User: The target is a bacterial polyketide cyclase/dehydrase.

Target sequence: MKSYHFITNWELEASCAEVYKILKASDDLPRWWPSVYLKVKTIENGGENGLGKTIELYTKGWLPYTLRWQSRVTEVHPDDHSGFSLEALGDFVGRGIWTFTQEGPMCKIVYDWKIEAEKPLLKYLSFLFKPIFSANHHWAMRKGLESLKLELRRVRGESDVPAPPPPTFT

Starting binder: MIIKKYKGNFKDPKIIKELKEVRDALKKAMNSEPPVYPLDDGEPDLYEELKKKGIRYLVDVDDNGNVEIEIEID

In silico complex, binder last:
Amino acid sequence: MKSYHFITNWELEASCAEVYKILKASDDLPRWWPSVYLKVKTIENGGENGLGKTIELYTKGWLPYTLRWQSRVTEVHPDDHSGFSLEALGDFVGRGIWTFTQEGPMCKIVYDWKIEAEKPLLKYLSFLFKPIFSANHHWAMRKGLESLKLELRRVRGESDVPAPPPPTFT
Amino acid sequence: MIIKKYKGNFKDPKIIKELKEVRDALKKAMNSEPPVYPLDDGEPDLYEELKKKGIRYLVDVDDNGNVEIEIEID
Repeated sequence: MKSYHFITNWELEASCAEVYKILKASDDLPRWWPSVYLKVKTIENGGENGLGKTIELYTKGWLPYTLRWQSRVTEVHPDDHSGFSLEALGDFVGRGIWTFTQEGPMCKIVYDWKIEAEKPLLKYLSFLFKPIFSANHHWAMRKGLESLKLELRRVRGESDVPAPPPPTFT
Repeated sequence: MIIKKYKGNFKDPKIIKELKEVRDALKKAMNSEPPVYPLDDGEPDLYEELKKKGIRYLVDVDDNGNVEIEIEID
């Protein structure tokens, strides 16, 4: 079983509270981040502050290669909005850690994504395809930042915000 | 420049389907201009990312699950 470990650094002019609210609202992902999140279905509602919320995800990157997996919120920081964590099961097995740090007007975002891929191509031929799937992940995260910036403008009440990047090969 | 070559045969239809999807996506990337998105600051698509890293893929797969993959790395 082959593992992937990605560290993504984003920054944007926002409060960490704004970022926390947008990223934690997982049911909205297909609306504001449609390039990656094709479908989201809640399997289990979370308890206090969304802890334990479990969703089923149908996702892709740039490639038409799709993945079906579940995300469960395992850690939340609702008082200071410093981040939240999730575990993954299905085509991905592992965990993701979102960390938010306020530096003046900027929210610095770190996403630490460590997984083993269970989908056959990623599992059995990863030694050949790891570079292309890594590039695929980086593309997905770049579209995520672009989409988050647009969603922030919408949440702030701006009119005429452009549509987010669509999924490829639709 | 490093060339890696792989030949294989797969019977699992899911693997064959995935290989065909990657083959077709790579062909589209190599033969297409990148799509333009709102607020896109010229961020490269997948093909440009691979080209930037000096990585080129040639993937061929038939209906019987015979696969040939060639990877060139600068």

Expert: All structures and binding changes here come from a model's assessment of each variant's interface, not from measurement.

User: The first step is E21→R, in the binder's first helix. The glutamate grazes target P64 and Y65. What happens?

Expert: The swap is predicted to be harmless. Arginine rests against target Y65 and hydrogen-bonds to the backbone of T66, but sits near the like-charged K119. Binder D40 also loses its salt bridge to target K143, so gains and losses may cancel. The starting binder remains the parent sequence.

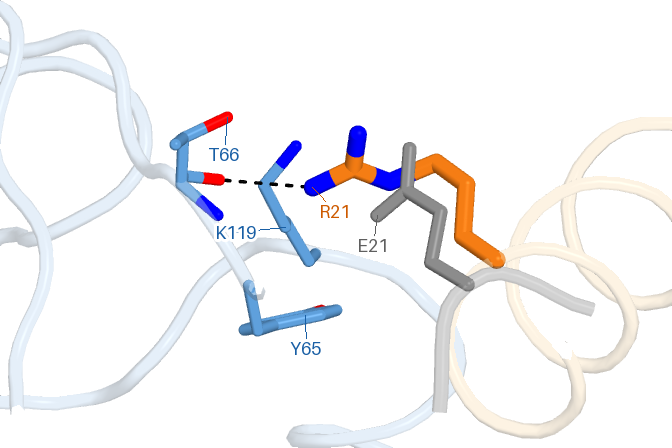
E21→R near target Y65, T66 and K119, with the old side chain in gray, the new one in orange and target residues in blue. Throughout, dashed lines are the polar contacts of just the one model drawn; the description keeps to bonds found in a majority of the models.

User: What about E18→K in the same helix? E18 forms a salt bridge with target K119, hydrogen-bonds to Y65 and the backbone of L121, and touches P120.

Expert: Predicted affinity is lower, with no reliable placement of the binder. Lysine probably turns the attraction to K119 into repulsion.

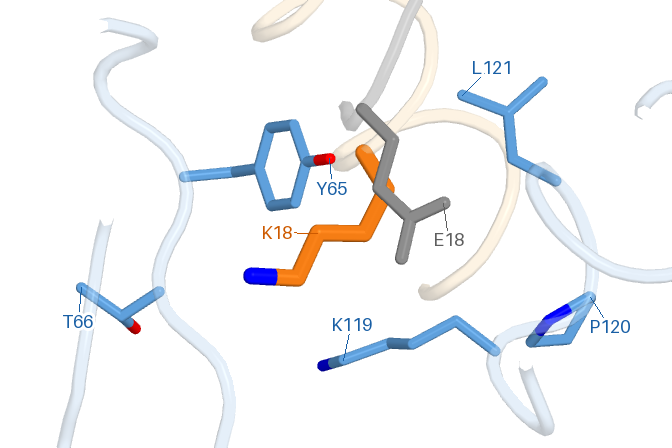
E18→K with target Y65, T66, K119, P120 and L121.

User: Suppose E18→K comes with A29→V and L39→E. Binder A29 touches target W62, and L39, in a loop, touches target L150.

Expert: This combination is predicted to be harmful, and the binding geometry is uncertain. E18→K is unfavorable by itself, so the other swaps can't be judged.

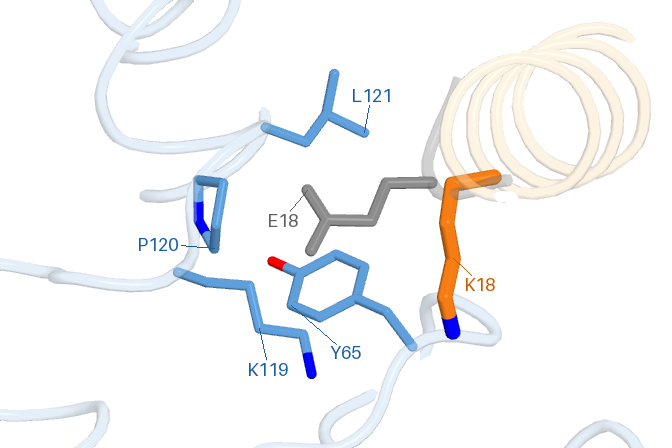
E18→K, one of this step's swaps, with target Y65, K119, P120 and L121.

User: Next are E18→Y, D40→R and I69→W. E18 pairs with target K119, loop residue D40 pairs with target K143 near E146, and I69, on the third strand, meets target F129.

Expert: Predicted affinity falls, and the model finds no convincing fit. Both salt bridges lose their acid, and tryptophan may crowd F129, but the effects can't be separated.

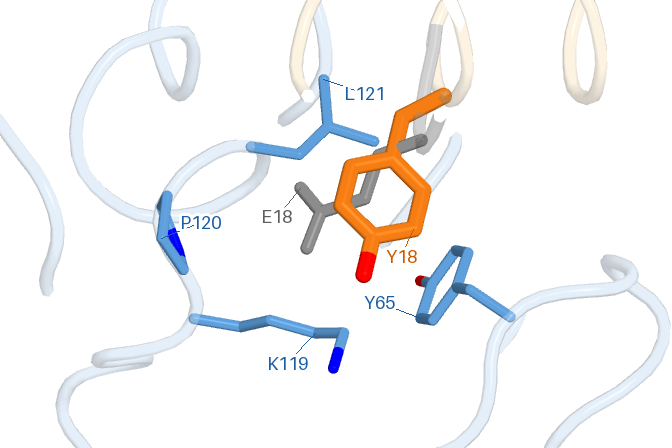
E18→Y with target Y65, K119, P120 and L121.

User: And L39→S alone, replacing the leucine against target L150?

Expert: It is predicted to be harmless. Serine only brushes target K143 and E146. Binder K14 gains contact with target P120, while the D40 salt bridge disappears. The leucine's hydrophobic contact seems dispensable, and the parent sequence stays as it is.

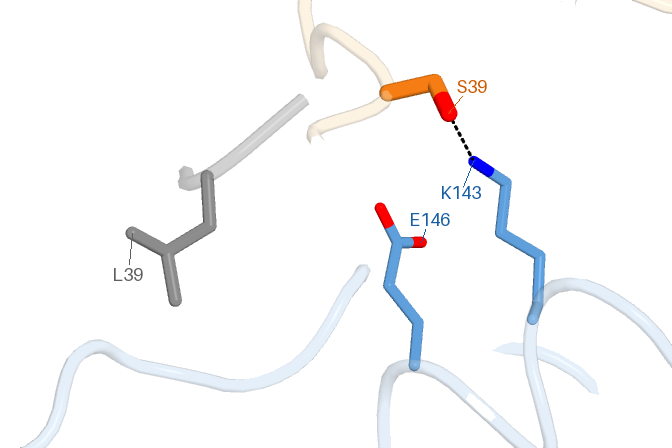
L39→S beside target K143 and E146.

User: How does E18→R fare in place of the glutamate paired with target K119?

Expert: The model predicts lower affinity and cannot dock the binder with confidence. Like lysine, arginine brings a positive charge toward K119, which suggests this site prefers an acid.

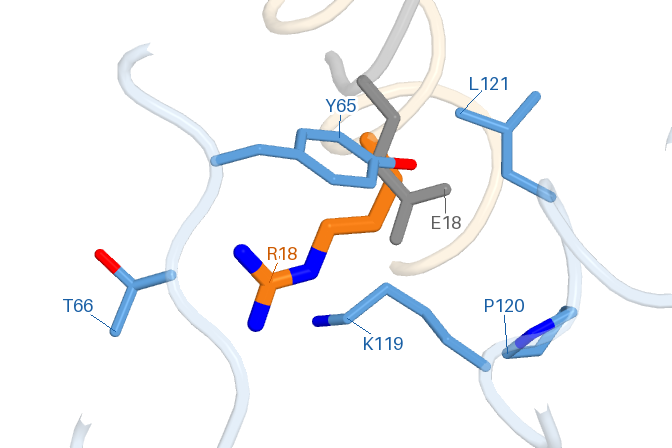
E18→R with target Y65, T66, K119, P120 and L121.

User: Now take Y6→I, E21→M and A25→M. Y6, on the first strand, lies against target L125 and L128. In the first helix, A25 touches target P64, and E21 skims P64 and Y65.

Expert: Together they are predicted to be harmful, leaving no dependable pose. Isoleucine may cover the leucines less well than an aromatic ring, or methionine may be too large beside P64. No single swap can be blamed.

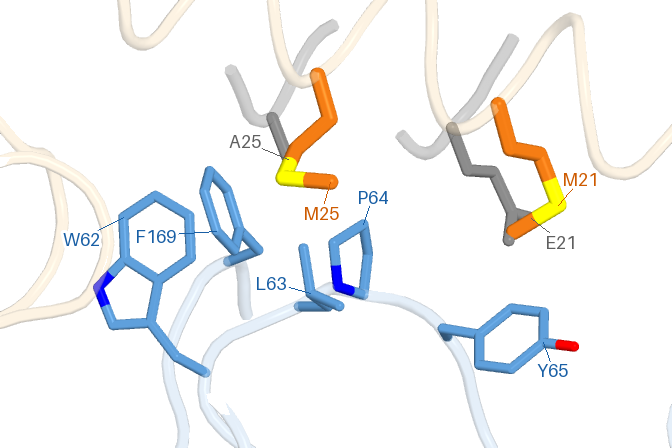
A25→M and E21→M with target W62, L63, P64, Y65 and F169.

User: What does A29→M do, where the alanine touches target W62?

Expert: Predicted affinity is much higher, and this variant becomes the parent sequence. Methionine also contacts W62, and its long, flexible side chain probably covers the indole ring better than a methyl group can. Along the helix, binder E21 gains contact with target P64, V22 with Y65, and A25 with W62. Binder E18 loses its hold on L121 and fits less closely against K119, though their salt bridge survives.

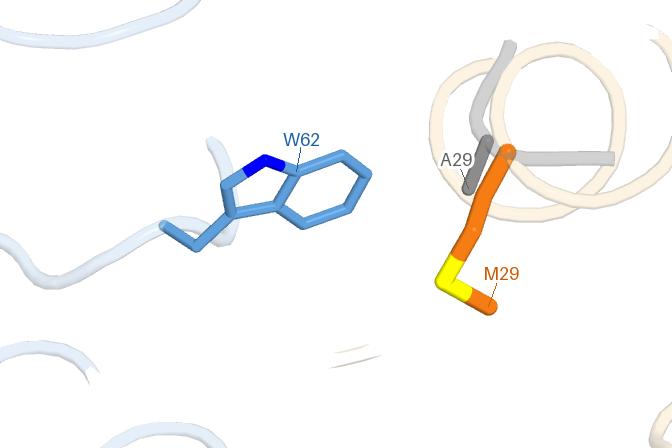
A29→M beside target W62.

User: From there, consider F10→H. This first-strand phenylalanine rests on target L125.

Expert: That swap is predicted to be very harmful, and no trustworthy complex emerges. Histidine is smaller and more polar, so it likely suits this hydrophobic patch poorly.

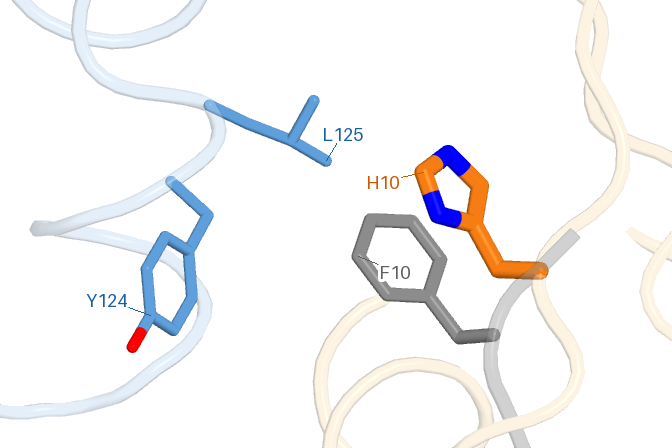
F10→H with target Y124 and L125.

User: How about A25→D, V36→A and I71→D? A25 now nestles against target W62, P64 and F169. V36, in a loop, has no consistent target contact, and I71, on the third strand, touches target L128.

Expert: Predicted affinity drops sharply, and the binder's position is unresolved. The aspartates put charge against nonpolar surfaces, a plausible cause, though neither is examined alone.

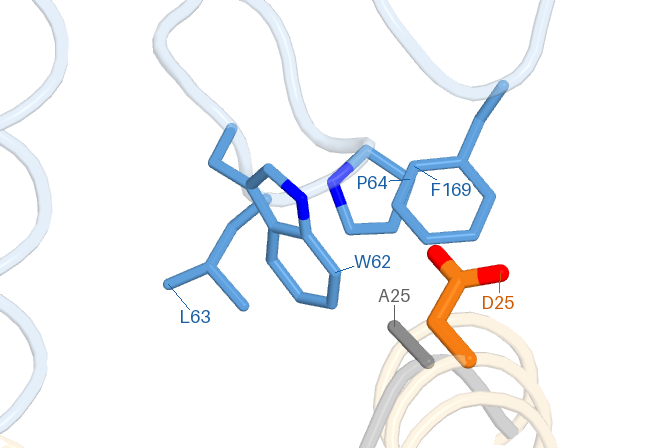
A25→D, laid onto the earlier pose, with target W62, L63, P64 and F169.

User: The next step combines G8→L in the first strand, L39→P in a loop and L58→F in the second strand. None of these residues keeps steady contact with the target in the parent sequence.

Expert: The set is predicted to be helpful, and all three swaps join the parent sequence. L8 lightly touches target L125 and L128, while P39 and F58 make no lasting target contact. Binder Y6 loses contact with target F127, and I69 with L128. These contacts don't explain the gain well. The swaps might stabilize the binder's fold, but none can be credited individually.

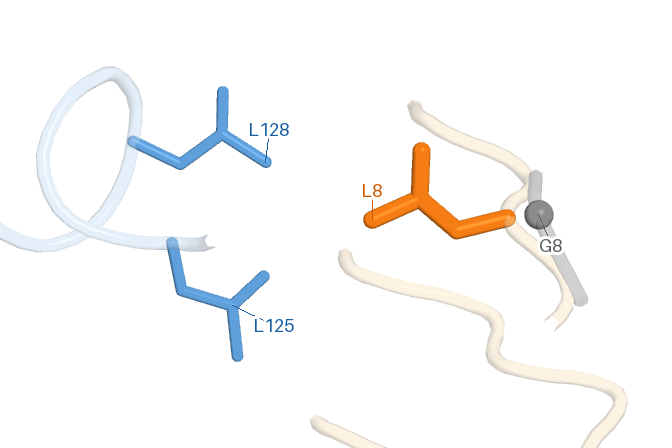
G8→L near target L125 and L128.

User: What about V36→P and D40→S in the loop, plus K52→E in the second helix? None of the old residues regularly touches the target now.

Expert: Predicted affinity is about the same, so the swaps aren't kept. S40 just reaches target K143 and E146, while P36 and E52 stay free of steady contact. These positions probably lie outside the core interface.

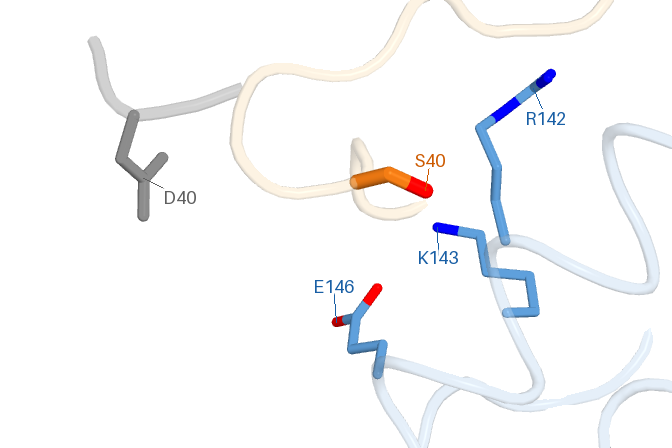
D40→S near target R142, K143 and E146.

User: Then F10→V, E18→I and D45→E? F10 lies against target Y124 and L125, E18 pairs with target K119, and the backbone of loop residue D45 hydrogen-bonds to target R142.

Expert: A large loss of affinity is predicted, with no credible binding arrangement. Valine removes an aromatic ring and isoleucine removes the salt bridge. Either could matter, given the single swaps at those positions, while the effect of D45→E is unknown.

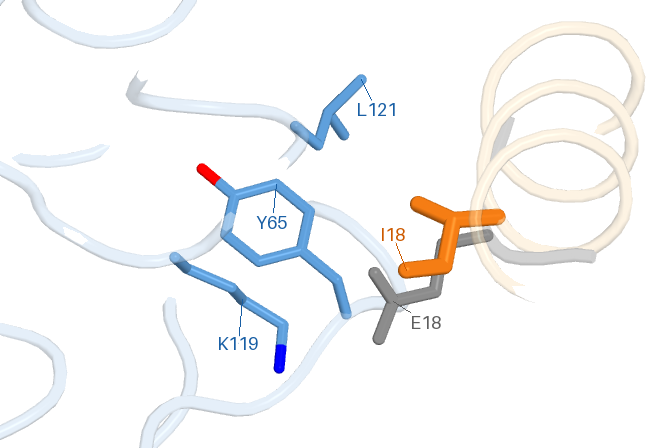
E18→I with target Y65, K119 and L121.

User: And D40→S by itself, where the aspartate has no stable target partner?

Expert: The prediction is that it's harmless. Serine hydrogen-bonds to target E146, but an exposed bond competes with water and may add little. The parent sequence keeps D40.

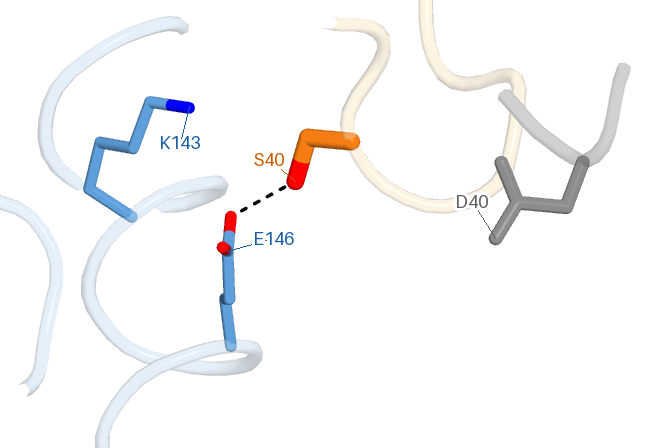
D40→S with target K143 and E146.

User: What happens with L8→K, M29→A and D40→S? L8 grazes target L125 and L128, M29 lies against target W62, and D40 has no regular contact.

Expert: They are predicted to be very harmful together. K8 makes no steady target contact, A29 still touches W62, and S40 brushes K143. Binder F10 loses target Y124, although Y6 gains F127 and L46 gains L63. Since D40→S is harmless alone, undoing the favorable A29→M is a likely cause, and L8→K may contribute.

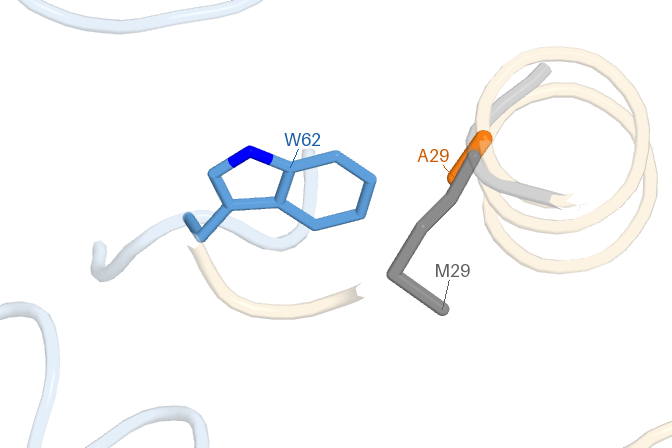
M29→A beside target W62.

User: Which design comes out best overall?

Expert: The one carrying G8→L, A29→M, L39→P and L58→F. Its predicted affinity is far higher than the starting binder's, and its interface is modelled with confidence.

Final binder: MIIKKYKLNFKDPKIIKELKEVRDALKKMMNSEPPVYPPDDGEPDLYEELKKKGIRYFVDVDDNGNVEIEIEID

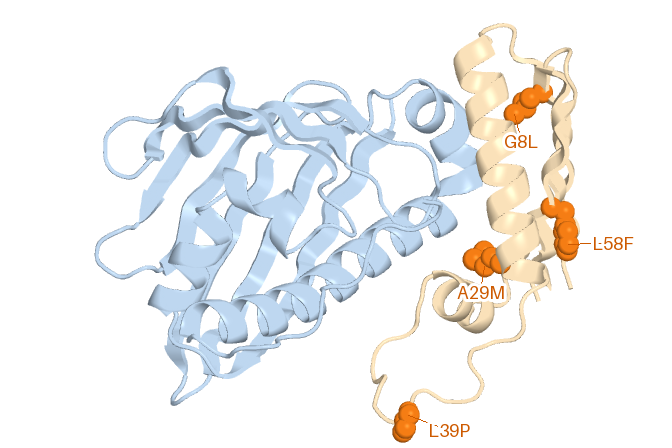
The final complex, with the target in pale blue, the binder in pale orange and side chains that differ from the start as orange spheres.

User: So what does this target want from a binder?

Expert: The predictions favor broad hydrophobic coverage with a few charge pairs. The clearest preferences, from single swaps, are methionine over alanine at binder position 29 against target W62, phenylalanine over histidine at 10 against Y124 and L125, and glutamate over a basic residue at 18 opposite K119.

Other support comes from modelled contacts or grouped swaps, so it is less certain. Binder A25 fits against target W62, P64 and F169. Binder Y6, L19, L26, L46, L50, Y57, V59, I69 and I71 cover the largely nonpolar target surface from L121 to N136, and binder E49 pairs with target H138 and R142. L8, P39 and F58 are favored as a set.

The predictions argue against positive charge at binder position 18, a polar ring at 10, shrinking 29 back to alanine, and probably acids at 25 or 71. Loop positions 36, 39 and 40 tolerate change, and the new polar contacts at 21 and 40 bring no predicted gain.